# Fitting an antibody to a helical face of ribonuclease VapC

This site on ribonuclease VapC posed a problem of mixed chemistry. Its helices presented hydrophobic side chains alongside lysines, glutamines and a glutamate, so a binder had to cover nonpolar surface without stranding polar groups away from water.

Target sequence: MIGLDTNVLVRYIMQDEAKQAAKATKLIEGLTAQEPGFITLVSVVELVWVLSSSYDLAREQVVQALDVILRSKQLVVDQAEHVVRALRAYGAGSADFADCLIERTAVAAGCTKTMTFDVGASKTAGMTLIQ

Starting antibody Fv: VH: EVQLQQSGTVLARPGASVKMSCEASGYINALSVNHWVKQRPGQGLEWIGAINTFVGKASYIQKFKGKAKLTAVTSTTSVYMELSSLTNEDSAVYYCTLSQLLSPFEYWGQGTLVTVSA VL: EIVLTQSPVTLSVTPGDSVSLSCRASRDMDGVDHWFQQTSHESPRLLIKYTSRLLSGIPSRFSGSGSGTDFTLSINSVETEDFGMYFCQQGLIQLSTFGGGTKLEIK

Computed backbone of the complex, before any changes:
Amino acid sequence: MIGLDTNVLVRYIMQDEAKQAAKATKLIEGLTAQEPGFITLVSVVELVWVLSSSYDLAREQVVQALDVILRSKQLVVDQAEHVVRALRAYGAGSADFADCLIERTAVAAGCTKTMTFDVGASKTAGMTLIQ
Amino acid sequence: EVQLQQSGTVLARPGASVKMSCEASGYINALSVNHWVKQRPGQGLEWIGAINTFVGKASYIQKFKGKAKLTAVTSTTSVYMELSSLTNEDSAVYYCTLSQLLSPFEYWGQGTLVTVSA
Amino acid sequence: EIVLTQSPVTLSVTPGDSVSLSCRASRDMDGVDHWFQQTSHESPRLLIKYTSRLLSGIPSRFSGSGSGTDFTLSINSVETEDFGMYFCQQGLIQLSTFGGGTKLEIK
């Protein structure tokens, strides 16, 4: 099992730099369920940010790309069940993905609530606003 | 299961253009890539180019730059190839193919026959 | 641009024979990634991915091997449905090439 850095995933998904995209494609397409690639939780957050902020992808496009990754047999996403739930909240609302994932991972750790100053996160990411 | 349906046979005159289509049915993931391949009668396969509809970007091997134009409209399920300034050398079967990222299978259409004659 | 050279151009065999088809790349860059079969009147079919990975549903008499610039498709005990054309392909998504093909025909 090998770890995959965010930039490898970006080159694979966006195909925007021919030499690196070809190398990333060969690497990722060569993985198997028996010898998969691993994507850390940090890299999931960074990937969403890069796709949405650096490439200006619509929220729906980001959800679609991550859904392909999460359904893959050759990729293992860290805490995938919480990532899936965060991705659903992200796609259904207006909160940033990082906020959705912070809330989901806090629930998984046994937190009864997650406090925020962000009004948007309190409305659609399941956080509680500090008054 | 994915199936690719290509548009029908084209009879064209030299100097004309032709636009052919490829439509996918069944589930395709958002990270799919359509390829186009030329095969003249009794000859091998020749890769023309590919379009990645997720990013809306087409690429071509040098021989086909300016000859072929790949497009997709509104949907990831329908892609097109236009061949311009047709000559007898363009008479061939043209296949569309679909590869889906993170998928083991590659799908091929039935081919579109293009015949260029005076 | 990577050139793939297949040999032999034609291979004549009797059903039951075992054969090897060669594909040589012009440089050791991603190499041969895919092998396709095209029988008469049909579109090509993918047999092998990434040099040696046999696709589900493809008979086990097919196998692939190789490294560097030299790659081989092997067919153990050729069956009558195996006659046709075989192509190797460099499997890059953006800039791909095919070999010239090997015709497997009945002797």

The structures were predicted, and every binding outcome was computed from them rather than measured. Numbering is sequential along each chain, without an antibody numbering scheme. HC and LC mark heavy- and light-chain residues; unmarked residues belong to the target. The starting Fv served as the first running best.

## Design 1

Changing LC glutamine 94 to lysine was predicted to diminish binding sharply. The glutamine, in CDR-L3, had hydrogen-bonded to the backbone of Gln15. The edited complex could not be modelled reliably, so the cause remained uncertain.

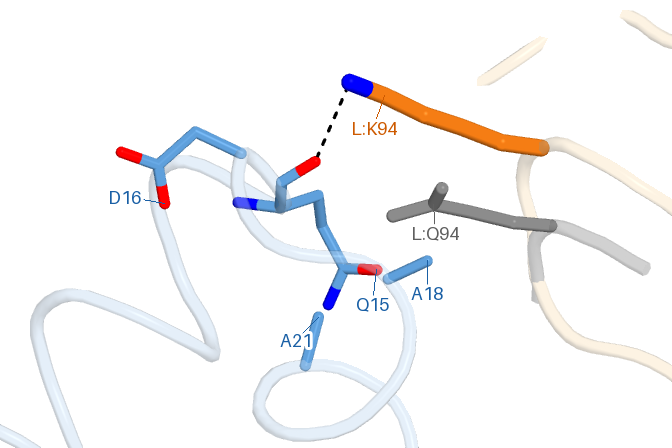
LC glutamine 94 (gray) to lysine (orange), with target Gln15, Asp16, Ala18 and Ala21 in blue. These views use one predicted model apiece and draw its polar contacts as dashes; the discussion ignores those that don't recur across predictions.

## Design 2

Together, HC asparagine 29 to serine, LC aspartate 33 to tyrosine and LC leucine 92 to asparagine were predicted to diminish binding. In CDR-H1, serine only grazed Val68, where asparagine had packed, and HC Ala30 lost Gln64. LC Tyr33 found no steady partner, while LC Asn92 brushed Ala18 and Ala22. The lost packing may have outweighed a new hydrogen bond from LC Tyr50 to Glu29.

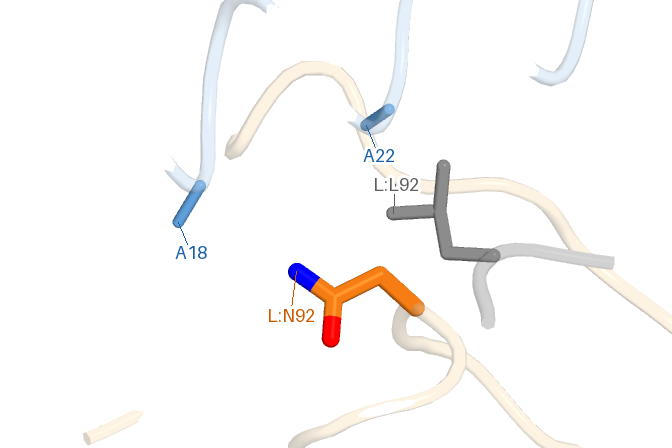
LC leucine 92 to asparagine, beside Ala18 and Ala22.

## Design 3

HC leucine 102 to phenylalanine was predicted to boost binding and became the running best. This CDR-H3 residue kept Ser72, Gln74 and Leu75, traded packing against Tyr12, Val68 and Ile69 for Ile28 and Glu29, and gave up its backbone hydrogen bonds. Glu29 also gained packing from HC Leu101 and a hydrogen bond from LC Tyr50. The broader ring probably filled this partly hydrophobic patch better.

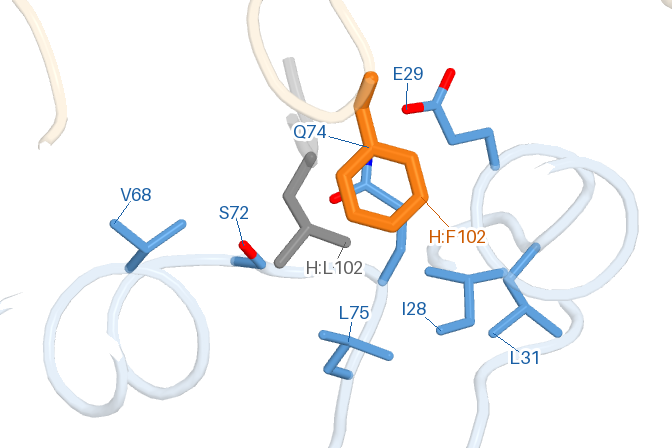
HC leucine 102 to phenylalanine, among Ile28, Glu29, Ser72, Gln74 and Leu75.

## Design 4

HC valine 55 to tryptophan, HC leucine 101 to histidine and HC phenylalanine 102 to glutamine greatly diminished predicted binding. In CDR-H2, tryptophan left valine's partner Met14 and took Ile13, Leu57 and Gln61 from HC Phe54. Histidine hydrogen-bonded to Tyr12 and Ser72, and glutamine to Glu29, but these bonds apparently could not repay the loss of aromatic packing against Ile28 and Leu75.

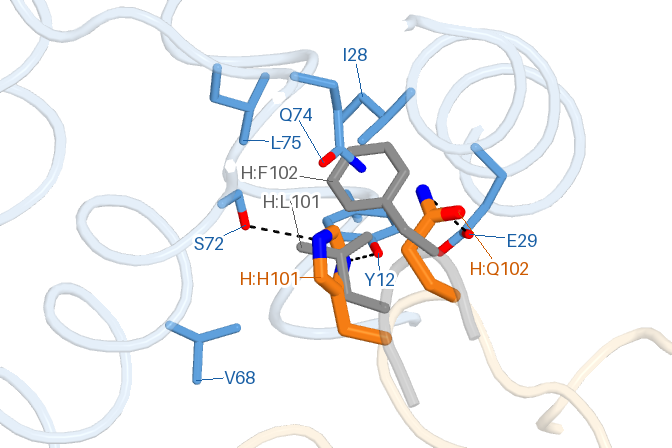
HC leucine 101 to histidine and HC phenylalanine 102 to glutamine, with Tyr12, Glu29 and Ser72.

## Design 5

With HC phenylalanine 54 to proline, binding was predicted to diminish steeply. The ring had lain against Ile13, Leu57, Gln61 and Ala65. No trustworthy placement emerged afterwards, though proline would plausibly both empty that patch and constrain CDR-H2.

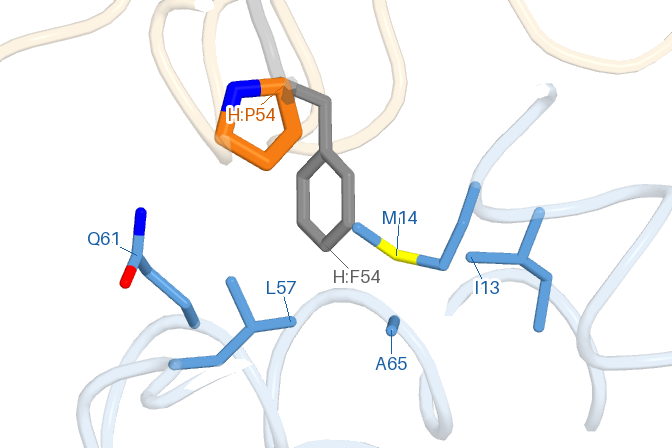
HC phenylalanine 54 to proline, facing Ile13, Leu57, Gln61 and Ala65.

## Design 6

LC glycine 31 to tyrosine left predicted binding essentially unchanged, and the running best stood. Both residues merely skimmed Lys26, suggesting that a ring here in CDR-L1 had little to cover.

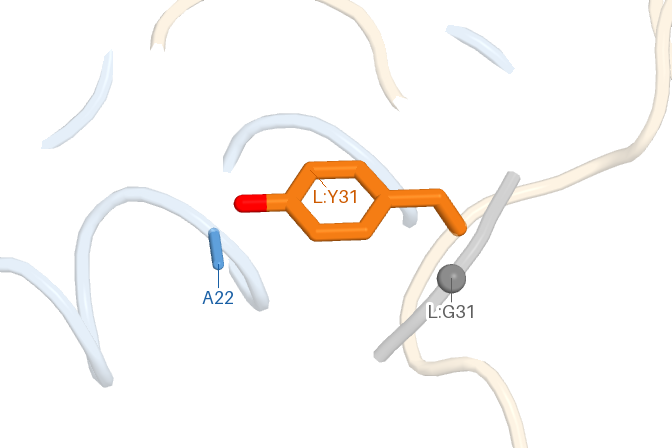
LC glycine 31 to tyrosine, shown with Ala22.

## Design 7

Combining HC phenylalanine 54 to leucine, HC phenylalanine 102 to aspartate and LC glutamine 94 to tyrosine was predicted to diminish binding severely. Leucine retained only Gln61 among the ring's partners, and tyrosine replaced the hydrogen bond to Gln15 with packing. Aspartate surrendered the other ring's packing and put a negative charge near Glu29, probably adding repulsion.

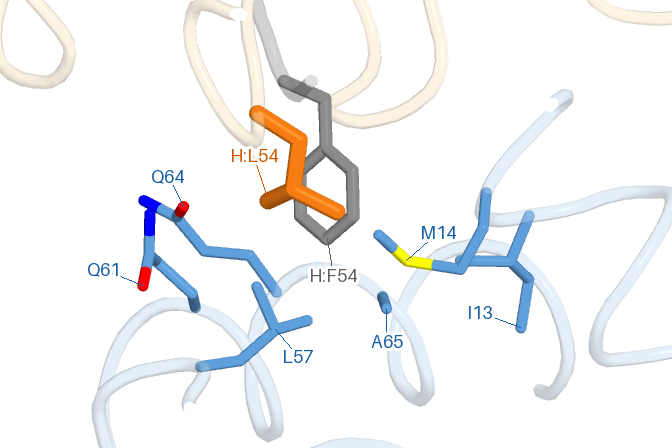
HC phenylalanine 54 to leucine, with Ile13, Leu57, Gln61 and Ala65.

## Design 8

HC leucine 31 to tyrosine, HC leucine 101 to phenylalanine and HC phenylalanine 102 to tyrosine were predicted to diminish binding greatly. The antibody shifted, and HC Tyr102 lay against Gln15 instead of the Ile28 and Leu75 patch. HC Tyr31 added Tyr12 and Ala65, but its CDR-H1 neighbours lost Val68 and Gln64, and HC Phe101 lost Glu29. The combined bulk may have prevented the earlier fit.

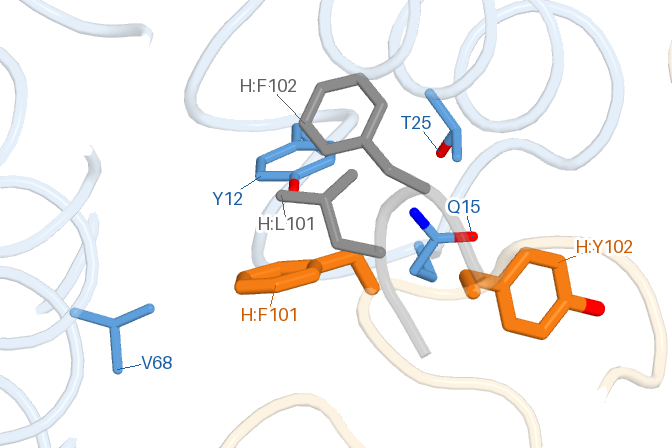
HC phenylalanine 102 to tyrosine and HC leucine 101 to phenylalanine near Tyr12, Gln15 and Val68, with the old binder overlaid on the new pose.

## Design 9

After HC tyrosine 27 to valine, LC aspartate 30 to tyrosine and LC isoleucine 93 to valine, predicted binding diminished sharply. HC Val27 lost faint contacts with Asp67 and Arg71, and LC Tyr30 rested against Lys19 instead of Lys26. LC Val93 kept Gln15 but no longer reached Tyr12 or Thr25. Thinner packing may have contributed, although no edit could be singled out.

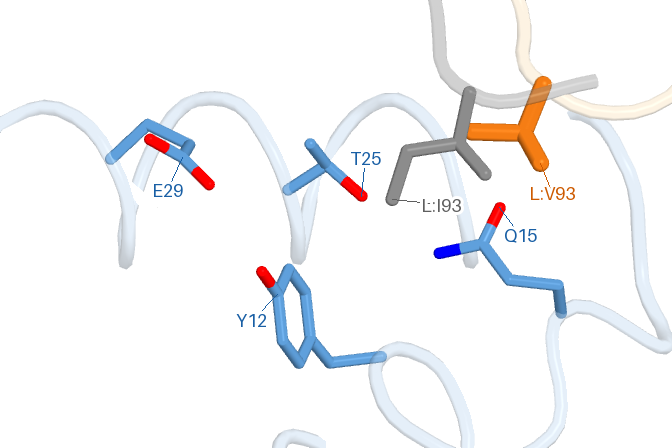
LC isoleucine 93 to valine, near Tyr12, Gln15 and Thr25.

## Design 10

HC phenylalanine 54 to methionine, HC leucine 101 to lysine and LC valine 32 to alanine were predicted to diminish binding heavily. The original residues had respectively covered the Leu57 patch, the surface around Tyr12, and Lys26. Without a dependable model of the new complex, contacts could not explain the result.

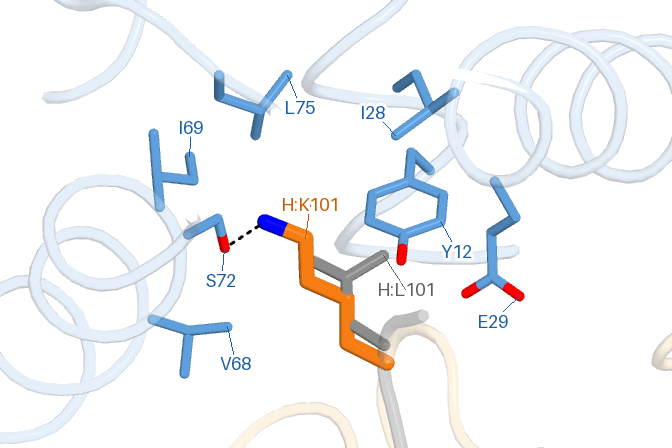
HC leucine 101 to lysine, with Tyr12, Glu29 and Val68.

## Design 11

HC leucine 101 to alanine, HC serine 103 to aspartate and LC leucine 95 to proline boosted predicted binding, and all were carried forward. Alanine kept Tyr12 while releasing Glu29 and Val68; aspartate only brushed Glu29, and proline, like the leucine before it, had no steady partner.

The antibody settled differently. HC Phe102 lost Glu29 but gained packing and a backbone hydrogen bond with Tyr12, while the HC Phe54 backbone bonded to Gln61. A smaller neighbour may have made room for HC Phe102, though either other edit could have reshaped a loop.

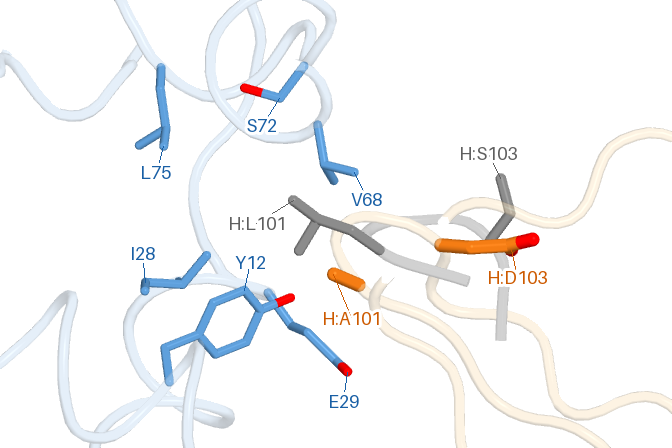
HC leucine 101 to alanine and HC serine 103 to aspartate, near Tyr12, Glu29 and Val68.

## Design 12

LC aspartate 30 to glutamate, LC glycine 31 to aspartate and LC arginine 53 to threonine were predicted to diminish binding. Glutamate preserved salt bridges to Lys19 and Lys23, and the new aspartate added one to Lys26. However, the hydrogen bonds that LC Asp30 and LC Arg53 had made with Lys26 disappeared, as did packing against Lys23. The extra ion pair seemingly did not compensate.

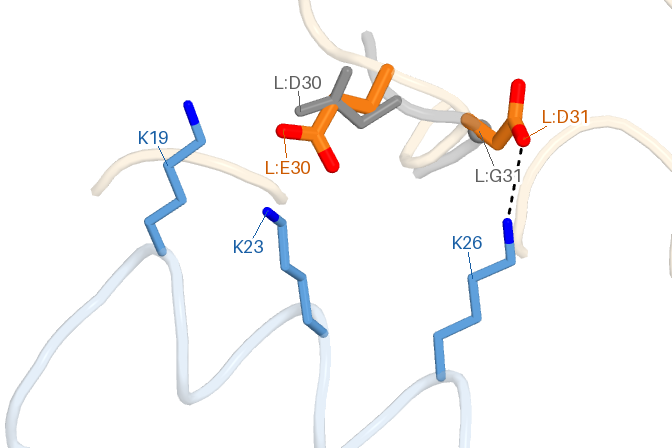
LC aspartate 30 to glutamate and LC glycine 31 to aspartate, alongside Lys19, Lys23 and Lys26.

## Design 13

With LC methionine 29 to valine, LC valine 32 to phenylalanine and LC isoleucine 93 to glutamate came a predicted boost in binding and a new running best. Where LC Val32 had grazed Lys26, the ring spread across Ala22, Lys23 and Lys26. Glutamate packed against Lys19 and formed a salt bridge, whereas isoleucine had by then lacked a steady partner. LC position 29 still made no lasting contact.

Lysine offers both a hydrocarbon stem and a charged tip. Engaging both probably outweighed the polar contacts lost by LC Asp30 and LC Arg53.

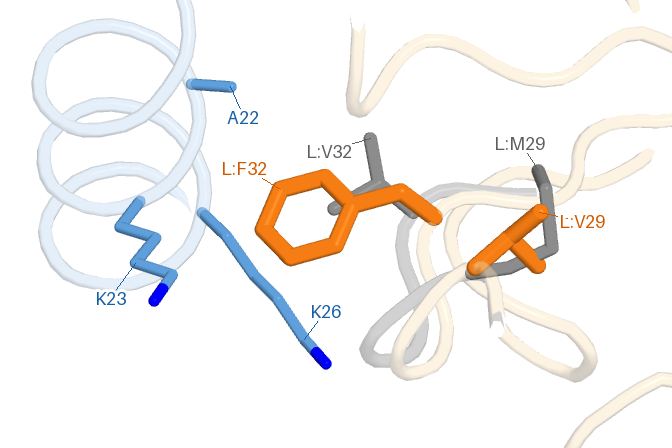
LC valine 32 to phenylalanine and LC methionine 29 to valine, with Ala22, Lys23 and Lys26.

## Design 14

HC proline 104 to phenylalanine, LC phenylalanine 32 to tyrosine and LC leucine 92 to phenylalanine were predicted to diminish binding drastically. HC Phe104 packed against Glu29, and the tyrosine bonded to the backbones of Ala22 and Lys23. Yet LC Phe92 lost leucine's contact with Lys19, and the LC Glu93 salt bridge broke, suggesting that releasing this lysine was costly.

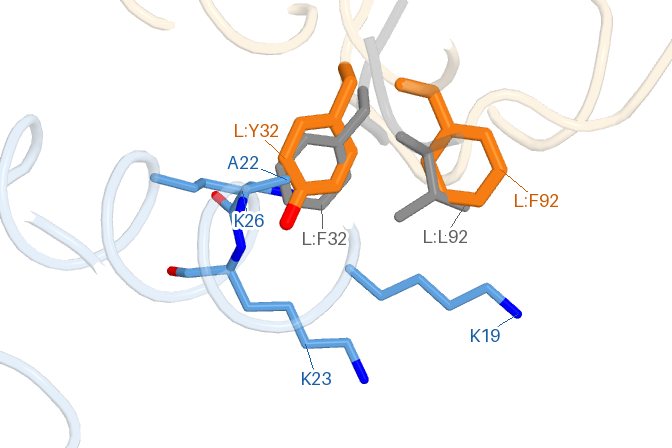
LC phenylalanine 32 to tyrosine and LC leucine 92 to phenylalanine, beside Lys19, Ala22, Lys23 and Lys26.

## Design 15

HC asparagine 52 to tryptophan, HC phenylalanine 102 to asparagine and HC proline 104 to lysine strongly diminished predicted binding. Tryptophan exchanged a hydrogen bond to the Met14 backbone for packing, and lysine paired with Glu29. HC Asn102 only skimmed Gln15 and Thr25, abandoning the ring's extensive contacts, which was probably the main loss.

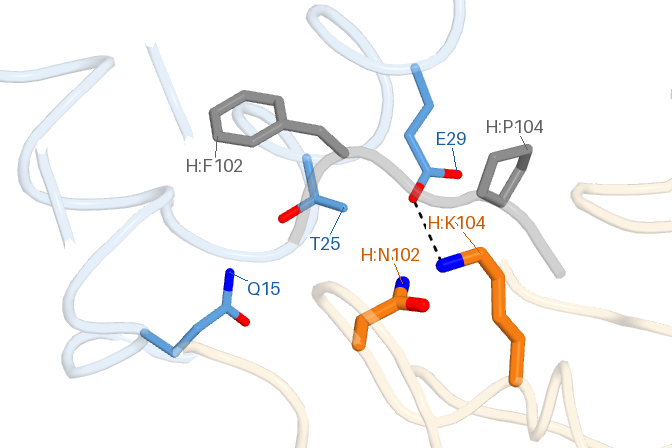
HC phenylalanine 102 to asparagine and HC proline 104 to lysine near Gln15, Thr25 and Glu29, with the old binder overlaid on the new pose.

## Design 16

Following HC valine 55 to isoleucine, LC tyrosine 50 to asparagine and LC arginine 53 to threonine, binding was predicted to diminish greatly. Isoleucine sat more firmly against Met14, but neither new CDR-L2 residue held the target. Losing tyrosine's packing against Lys26 and bond to Glu29 likely mattered, as perhaps did the broken bond between HC Asn52 and Met14.

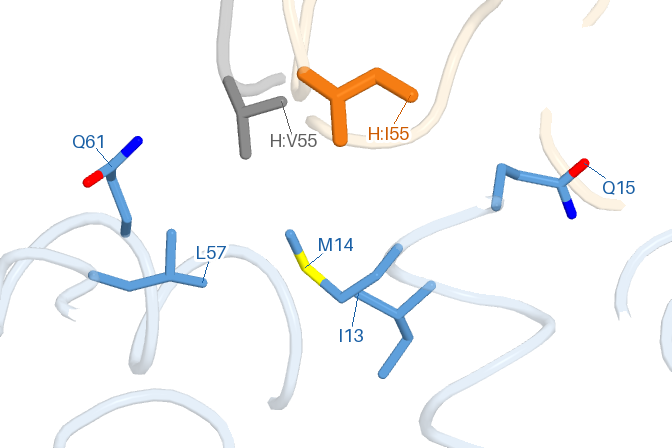
HC valine 55 to isoleucine, near Met14, Leu57 and Gln61.

## Design 17

LC tyrosine 50 to lysine, LC glycine 91 to tyrosine and LC glutamate 93 to aspartate were predicted to diminish binding. In a shifted complex, lysine bonded to the Glu29 backbone without covering Lys26, and LC Tyr91 found no stable partner. Aspartate lost the Lys19 salt bridge, perhaps through its shorter reach or the shift itself.

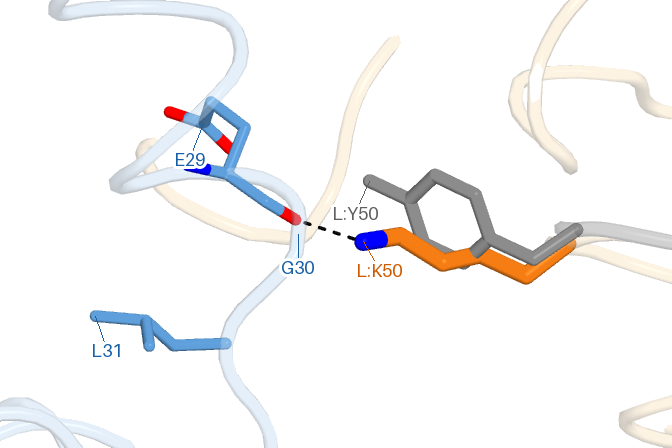
LC tyrosine 50 to lysine near target Glu29, Gly30 and Leu31, with the old binder overlaid on the new pose.

## What this target asked of a binder

Design 13 was the best overall, with predicted binding far stronger than at the start and a confidently modelled interface. It carried HC Ala101, HC Phe102 and HC Asp103, together with LC Val29, LC Phe32, LC Glu93 and LC Pro95.

Final sequence: VH: EVQLQQSGTVLARPGASVKMSCEASGYINALSVNHWVKQRPGQGLEWIGAINTFVGKASYIQKFKGKAKLTAVTSTTSVYMELSSLTNEDSAVYYCTLSQAFDPFEYWGQGTLVTVSA VL: EIVLTQSPVTLSVTPGDSVSLSCRASRDVDGFDHWFQQTSHESPRLLIKYTSRLLSGIPSRFSGSGSGTDFTLSINSVETEDFGMYFCQQGLEQPSTFGGGTKLEIK

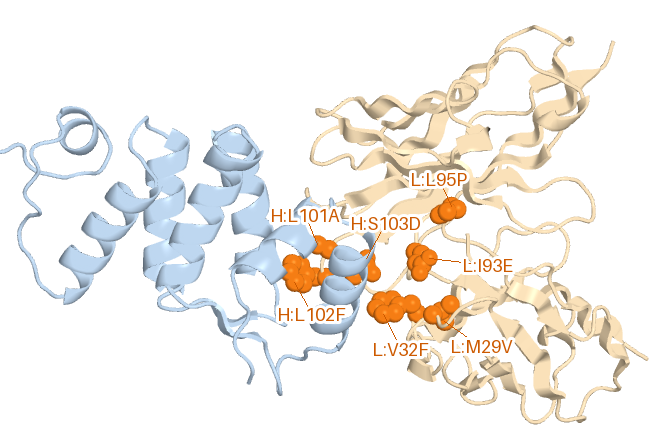
The final complex, with the target pale blue, the binder pale orange and side chains that differ from the start as orange spheres.

The predictions favored two nonpolar aromatic anchors: HC Phe102 among Tyr12, Ile28, Val68, Ile69 and Leu75, and HC Phe54 against Leu57, Gln61 and Ala65. Each had support from a single-edit design. HC Leu31 added hydrophobic cover, and a small HC Ala101 suited the final fit, though it was never tested alone.

Along the charged helix, the evidence came from grouped edits. It favored rings at LC positions 32 and 50 against Lys26, with LC Tyr50 also bonding to Glu29, and LC Leu92 and LC Glu93 holding Lys19.

The predictions disfavored proline at HC position 54 and lysine at LC position 94. They also went against combinations that made HC position 102 more polar, crowded either anchor, or traded established packing for extra hydrogen bonds and salt bridges.